Engineer: The target is FliJ, a protein of the bacterial flagellar export apparatus. Its sequence is: MRFRYSMQKIVDLKGSEKSMAEWEYAASLGRLRAEEERLEQLLNERESVESRLVAASSEPIPLSELLTLQQYIDVLNERIRRQRNGVETAADQAGECRNRLKDRMVDEKVWLNAREKALVRFRTEWLAKEQNELDEIAITRAAAAASG

The starting nanobody, numbered sequentially along its chain, is: QVQLQESGGGLVMTGGSLRLSCAVSGRTLSTLDRAWFRQAPGKEREFVSGMGWSGGSTYSADSVKDRFTISRDKTKNTVYLQMNSLKPEDTAVYYCAAINGFDENFGSIDIFYQYWGQGTQVTVSS

Folding the sequences together gives this model.
């Protein structure tokens, strides 16, 4: 008993399209994670500089030092703003990749279900053929016994 | 860096119970939807139970839906998996995972989950 699905090339194509979408989604998650790491690094650096300013408020320090620390915080704030936009863009791209993967999974499932239906019909026909052979054997044996 | 940390695993006798916990560290995961997956030795990772964070809707695999319950504590940013009537077949490493936008049609598929814990071992002995 051997089943050969006539549309197997389409099933294979849909599987390949899903696999490609899986790769694209995984790559987009890697890029998003990298952007999140960059943002976390900037936030940590700003916290460090802010801690130095708090410590400086406990004791007199030169005005030039205060201005330098504040200027650096201003630079970090602008870098953080840009990095937050970068994270948002990567997240949107990951969402698009996720939606494409969902579509490819639905497409493949449709074809796999069609193949399963074809397999069930094939098995049903094969079992019916086997039952007819068994019935023919029984009829022949009953006929032989009655004549004997 | 966003982290999920599982706890509560261990050795338990058949018929026993365990409660797993998954705590979230980091500011960006507090509202993400959560799920539990498990992986037994030599097997593929499989979905156990998931939860929409804000609405509290739940979905569980048929093999565990009568025995395992997922719940949450919003104030601790923690999800729980209560596992009752444990069987040797439940032996696995259990993983907590998080996703933005839980979808009951796709929420059982591990590739969609963005964040994963390190896992906690559950061993059920006879």
């Amino acid at each position: 008993m051997r089943f050969r699905y006539s549309m197997q090339k389409i099933v294979d194509l849909k599987g390949s399209e899903k696999s490609m979408a899986e790769w694209e989604y995984a790559a987009s998650l890697g890029r998003l994670r990298a952007e999140e790491e960059r943002l976390e690094q900037l936030l940590n650096e700003r916290e460090s500089v802010e801690s130095r300013l708090v410590a400086a408020s406990s004791e007199p320090i030169p005005l030039s030092e205060l201005l330098t620390l504040q200027q650096y915080i201003d630079v970090l704030n602008e870098r953080i703003r840009r990095q937050r936009n970068g994270v948002e863009t990567a997240a949107d791209q990951a969402g698009e990749c996720r939606n494409r993967l969902k579509d490819r999974m639905v497409d493949e499932k449709v074809w796999l279900n069609a193949r399963e239906k074809a397999l069930v019909r094939f098995r049903t026909e094969w079992l019916a053929k086997e039952q007819n052979e068994l019935d023919e054997i029984a009829i022949t044996r009953a006929a032989a016994a009655a004549s004997g | 860096q966003v982290q999920l940390q599982e706890s509560g695993g261990g050795l338990v006798m058949t018929g026993g119970s365990l409660r797993l916990s998954c705590a979230v560290s980091g500011r960006t995961l507090s509202t993400l939807d959560r799920a539990w997956f498990r992986q037994a030795p030599g097997k593929e990772r499989e979905f156990v139970s998931g939860m929409g964070w804000s609405g509290g809707s739940t979905y569980s695999a048929d093999s565990v839906k009568d025995r395992f319950t997922i719940s949450r504590d919003k104030t601790k940013n923690t999800v729980y998996l209560q596992m009752n009537s444990l069987k040797p077949e439940d032996t696995a490493v259990y993983y907590c995972a998080a996703i933005n936008g839980f979808d009951e049609n796709f929420g059982s598929i591990d590739i969609f989950y963005q964040y994963w814990g390190q896992g906690t071992q559950v061993t059920v002995s006879s």

What is the site like?

Analyst: It is a helical surface mixing charged and hydrophobic side chains, mainly from target Glu22 to Glu47 and Val87 to Val106. Every structure and binding outcome here is a computed prediction, not a measurement. The starting design is our parent, and it has no reliably predicted position on the target.

Engineer: What does D103T do in the binder's CDR3 loop?

Analyst: Predicted binding is reduced. The swap trades a negative charge for a small, neutral side chain. Neither version docks convincingly, so I can't name a lost contact.

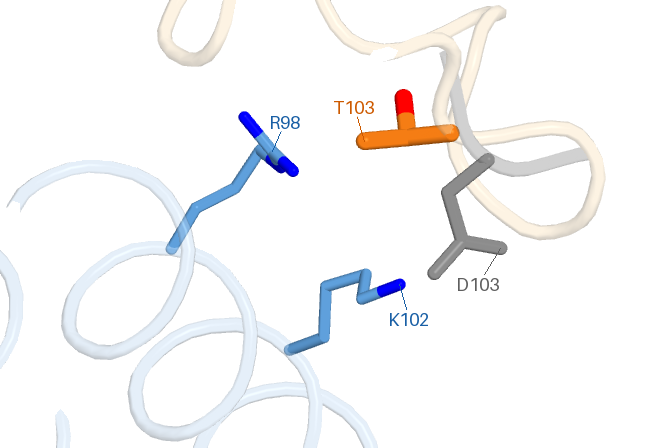
D103T near target Arg98 and Lys102, with the old binder overlaid on the new pose, the old side chain gray, the new orange and target residues blue. The close-ups each come from a single predicted structure, whose polar contacts are dashed; the text follows the consensus of the predictions, so the two can differ.

Engineer: And F112W, also in CDR3?

Analyst: It reduces predicted binding. Tryptophan keeps the aromatic character and adds bulk, but with both placements uncertain, crowding is only a guess.

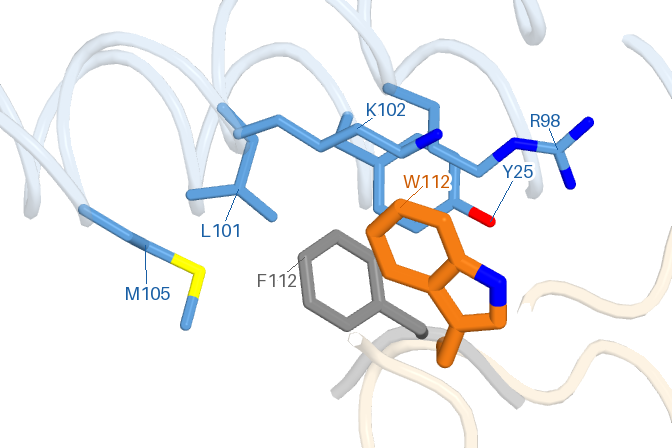
F112W with target Tyr25, Arg98, Leu101, Lys102 and Met105.

Engineer: What about I109P in the same loop?

Analyst: Predicted binding is reduced here too. Proline restricts the backbone and removes its hydrogen-bond donor, which may not suit this loop. There are no dependable contacts to check that against.

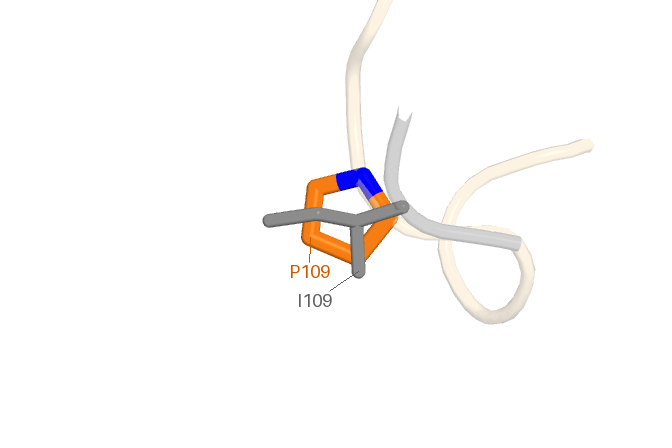
I109P, old binder overlaid on the new pose, with no target residue close enough to draw.

Engineer: How does Q114Y fare, late in CDR3?

Analyst: Predicted binding is essentially unchanged. An aromatic ring in place of the amide leaves the docking unresolved, and we keep Gln114.

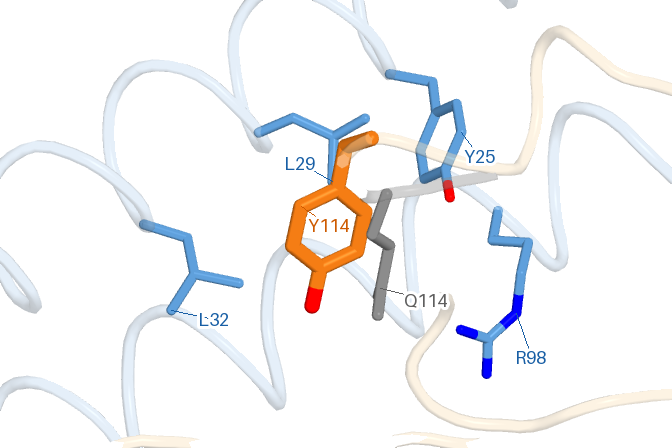
Q114Y with target Tyr25, Leu29, Leu32 and Arg98.

Engineer: Suppose binder position 109 takes a charge, with I109D?

Analyst: That variant has reduced predicted binding and no trustworthy placement. Aspartate and proline both give up isoleucine's branched hydrophobic side chain, so that may be what the position needs.

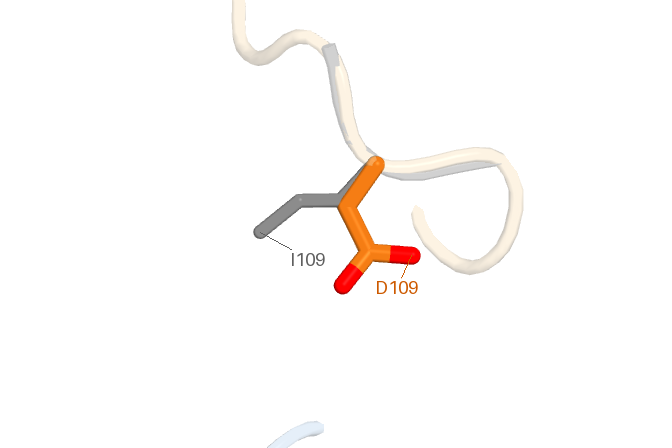
I109D, old binder overlaid on the new pose, with no target residue within drawing range.

Engineer: What happens with F112Y?

Analyst: Predicted binding is reduced, though only a hydroxyl is added. The docking stays uncertain, but both larger, more polar rings trail phenylalanine, suggesting a preference for the plain ring.

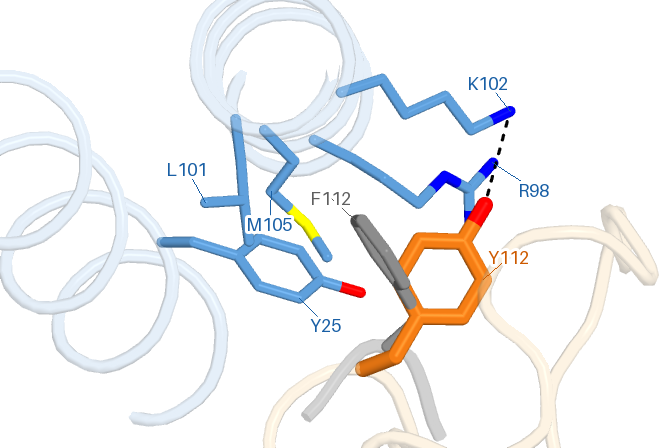
F112Y with target Tyr25, Arg98, Leu101, Lys102 and Met105.

Engineer: And I99P with F112T, both in CDR3?

Analyst: Together they reduce predicted binding. One constrains the base of the loop and the other removes an aromatic ring. No reliable interface emerges, and I can't divide the blame.

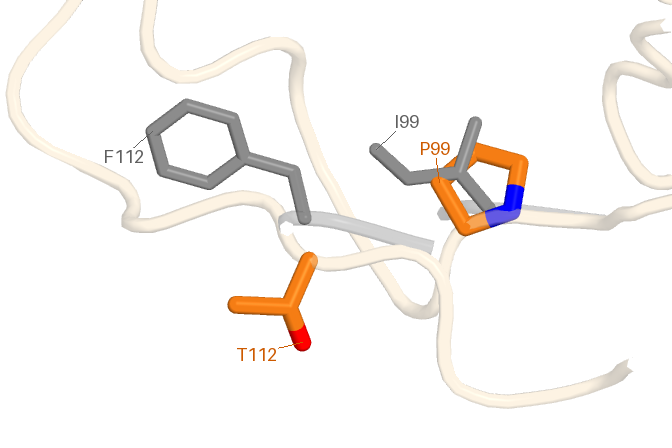
I99P and F112T, old binder overlaid on the new pose, with no target residue near enough to show.

Engineer: What about N100R with Q114R?

Analyst: The pair leaves predicted binding reduced. Two neutral CDR3 amides become long, positively charged side chains. The placement remains doubtful, and either swap or their combination could be responsible.

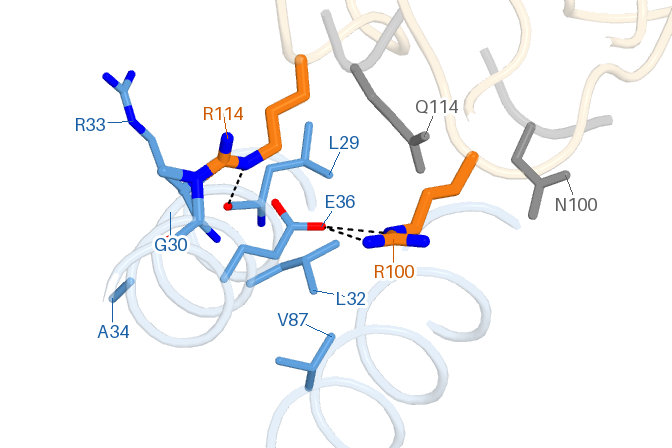
N100R and Q114R with target residues including Leu29, Leu32, Arg33, Glu36 and Val87.

Engineer: How does I99D do alone?

Analyst: Predicted binding is reduced. A charge replaces a hydrophobic side chain where CDR3 leaves the framework. That might unsettle the loop, though there is no credible pose to show it.

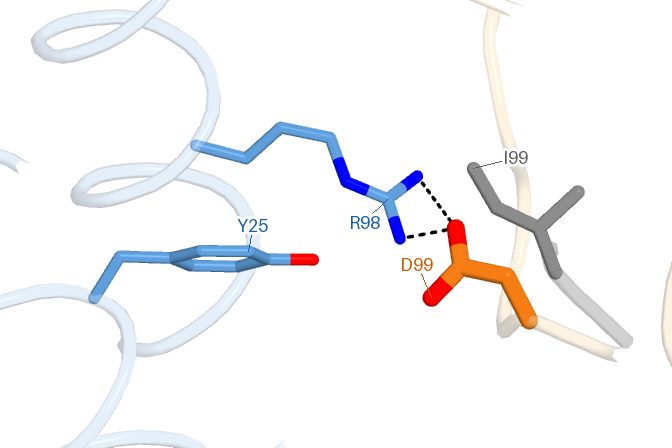
I99D with target Tyr25 and Arg98.

Engineer: And its neighbor, with N100K?

Analyst: Predicted binding is about unchanged. Asn100 has no dependable contacts in the parent, whereas Lys100 makes a backbone hydrogen bond to target Arg98. That bond doesn't use the new charge, and the swap is not kept.

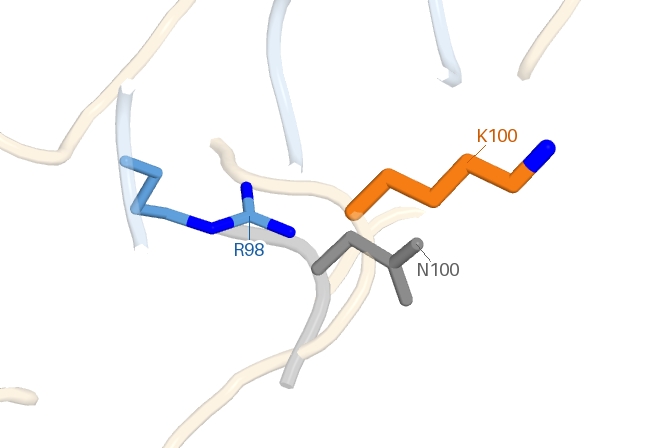
N100K with target Arg98.

Engineer: What does Y115H do at the end of CDR3?

Analyst: It leaves predicted binding roughly unchanged. The smaller, more polar ring gives no clearer picture of the docking, so Tyr115 stays.

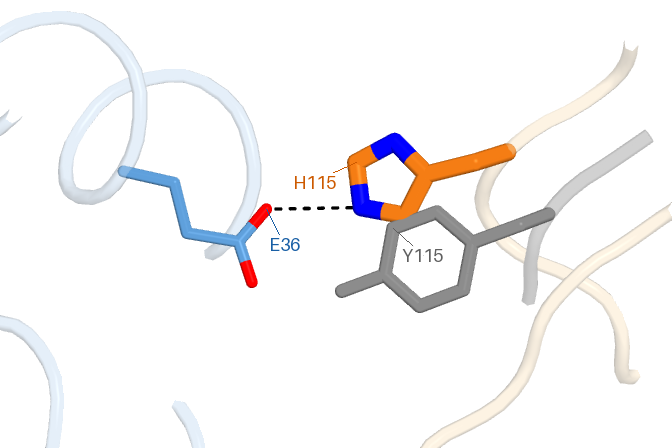
Y115H with target Glu36.

Engineer: What if binder Ile99 shrinks, with I99A?

Analyst: Predicted binding is reduced, again without a reliable interface. Alanine adds no charge, so losing hydrophobic bulk is a plausible explanation, and one that also fits aspartate here.

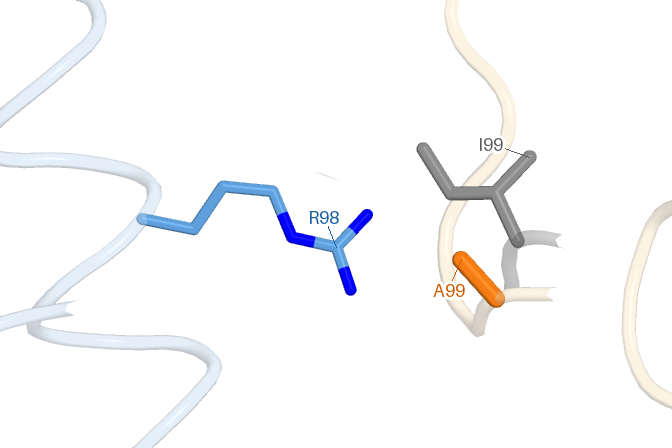
I99A with target Arg98.

Engineer: How about F106W, in the middle of CDR3?

Analyst: Predicted binding is greatly improved. With Phe106 the binder has no settled position, but Trp106 rests against target Lys102 and Val106. Those lie one helical turn apart, and the broader indole ring probably covers the valine and the lysine's hydrocarbon stem well enough to anchor the loop. This variant becomes the parent.

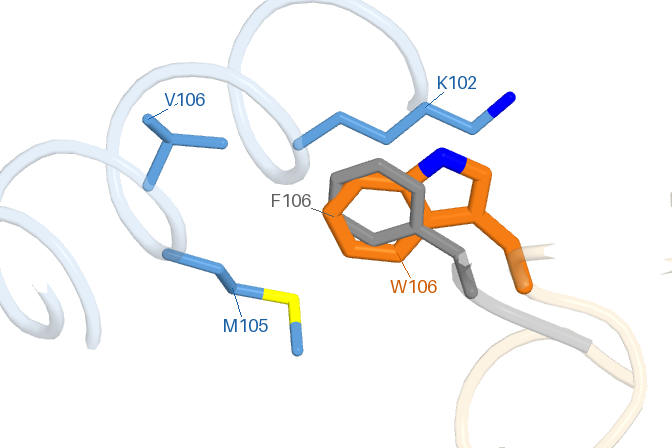
F106W with target Lys102, Met105 and Val106.

Engineer: On that parent, what do T28S in CDR1 and I111F in CDR3 do?

Analyst: They improve predicted binding. Binder Thr28 simply lies against target Leu39. Ser28 keeps that contact and hydrogen-bonds to the backbone of target Glu36, as well as to target Glu40 through both its side chain and backbone. Losing a methyl may let it sit closer. Binder Leu29 also gains a contact with target Glu36.

In CDR3, Ile111 touches only target Glu22, while Phe111 also reaches target Tyr25 and Leu101, natural partners for an aromatic ring. Neither swap can be credited separately, and both enter the parent.

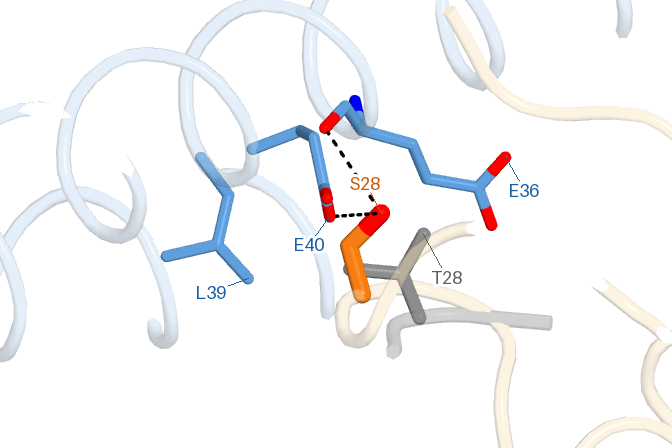
T28S with target Glu36, Leu39 and Glu40.

Engineer: What about R27K in CDR1?

Analyst: Predicted binding is sharply reduced. In the parent, binder Arg27 forms a salt bridge with target Glu47 and a backbone hydrogen bond to Glu40. It also lies along target Leu43 and hydrogen-bonds to that residue's backbone and to Asn44. With lysine, the binder's placement becomes uncertain. The charge is the same, so arginine's reach and its several hydrogen-bond donors are probably what count.

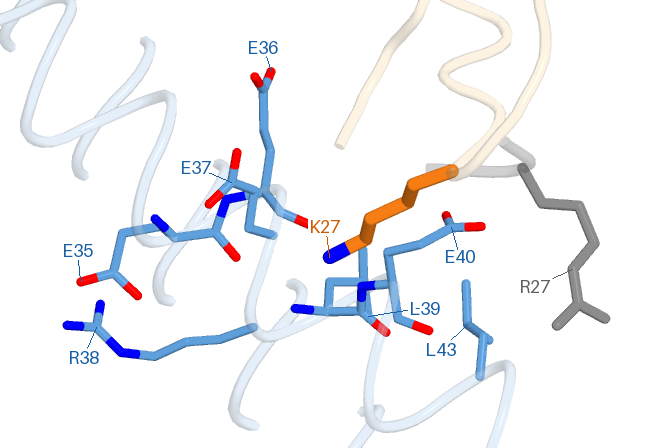
R27K, with the variant overlaid on the earlier pose, near target residues including Glu36, Leu39, Glu40 and Leu43.

Engineer: What happens if W106F restores the original residue?

Analyst: Predicted binding is greatly reduced. The parent's Trp106 now covers target Lys102, Met105 and Val106, and with phenylalanine the pose is no longer reliable. Ser28 and Phe111 don't make up for the smaller ring.

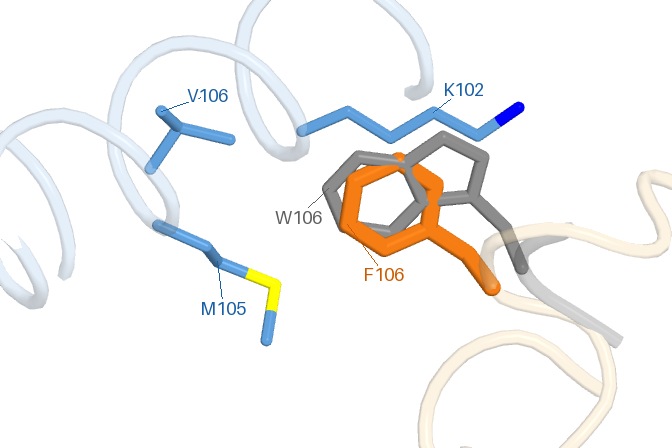
W106F with target Lys102, Met105 and Val106.

Engineer: And W106L?

Analyst: It also brings a large reduction in predicted binding, with no dependable docking. Leucine and phenylalanine are both hydrophobic, so I infer that this patch needs the breadth of tryptophan's fused rings. Trp106 stays.

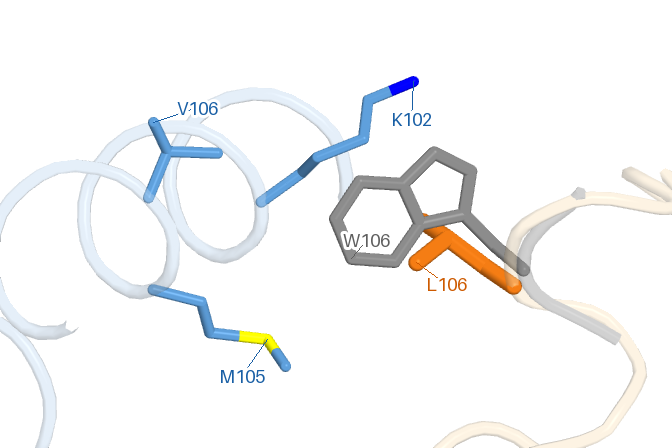
W106L with target Lys102, Met105 and Val106.

Engineer: What does N100R do by itself on this parent?

Analyst: Predicted binding is improved, and the swap is kept. Binder Asn100 makes only a backbone hydrogen bond to target Arg98. Arg100 retains it, lies against target Glu36 and forms a salt bridge with that glutamate. This likely outweighs binder Arg27 losing its hydrogen bond to target Asn44.

Lysine here makes no such bridge, and arginine paired with Q114R reduces predicted binding. Both of those variants come from the starting design, though, so the difference could lie in the background as well as the swaps.

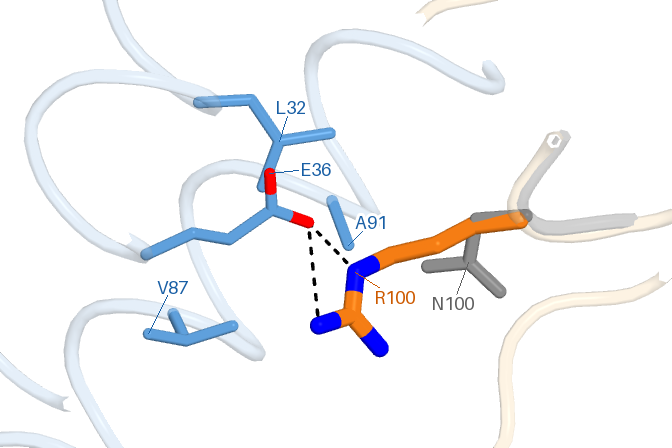
N100R with target Leu32, Glu36, Val87 and Ala91.

Engineer: Which design is best overall?

Analyst: That variant, carrying T28S, N100R, F106W and I111F. Its predicted binding is greatly improved over the start, and its interface is modelled with confidence. Its sequence is: QVQLQESGGGLVMTGGSLRLSCAVSGRSLSTLDRAWFRQAPGKEREFVSGMGWSGGSTYSADSVKDRFTISRDKTKNTVYLQMNSLKPEDTAVYYCAAIRGFDENWGSIDFFYQYWGQGTQVTVSS

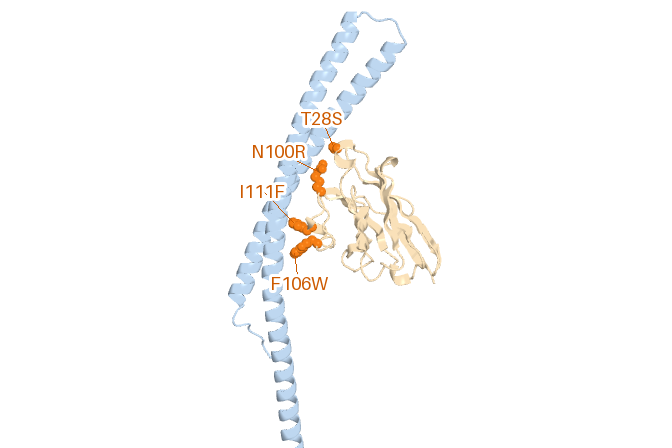
The final complex, with the target pale blue, the binder pale orange and the side chains that differ from the start as orange spheres.

Engineer: So what does this target want from a binder?

Analyst: The predictions favor broad rings on its hydrophobic surfaces. Binder Trp106 has the strongest support, covering target Lys102, Met105 and Val106. Binder Phe112 lies against target Tyr25, Arg98, Leu101, Lys102 and Met105, flanked by Phe111 on target Glu22, Tyr25 and Leu101, and by Ile109 on target Met105.

For the acidic stretch, they favor arginines and hydrogen-bond donors. Binder Arg27 pairs with target Glu47, and binder Arg100 with target Glu36. Binder Ser28 bonds to target Glu40, while binder Gln114 and Tyr115 bond to target Glu36. The charges run the other way at binder Asp103, which pairs with target Lys102.

Above all, the predictions argue against a smaller side chain at binder position 106 or lysine at 27. More tentatively, since the evidence comes from designs with uncertain poses, they favor leaving binder Ile99, Asp103, Ile109 and Phe112 as they are.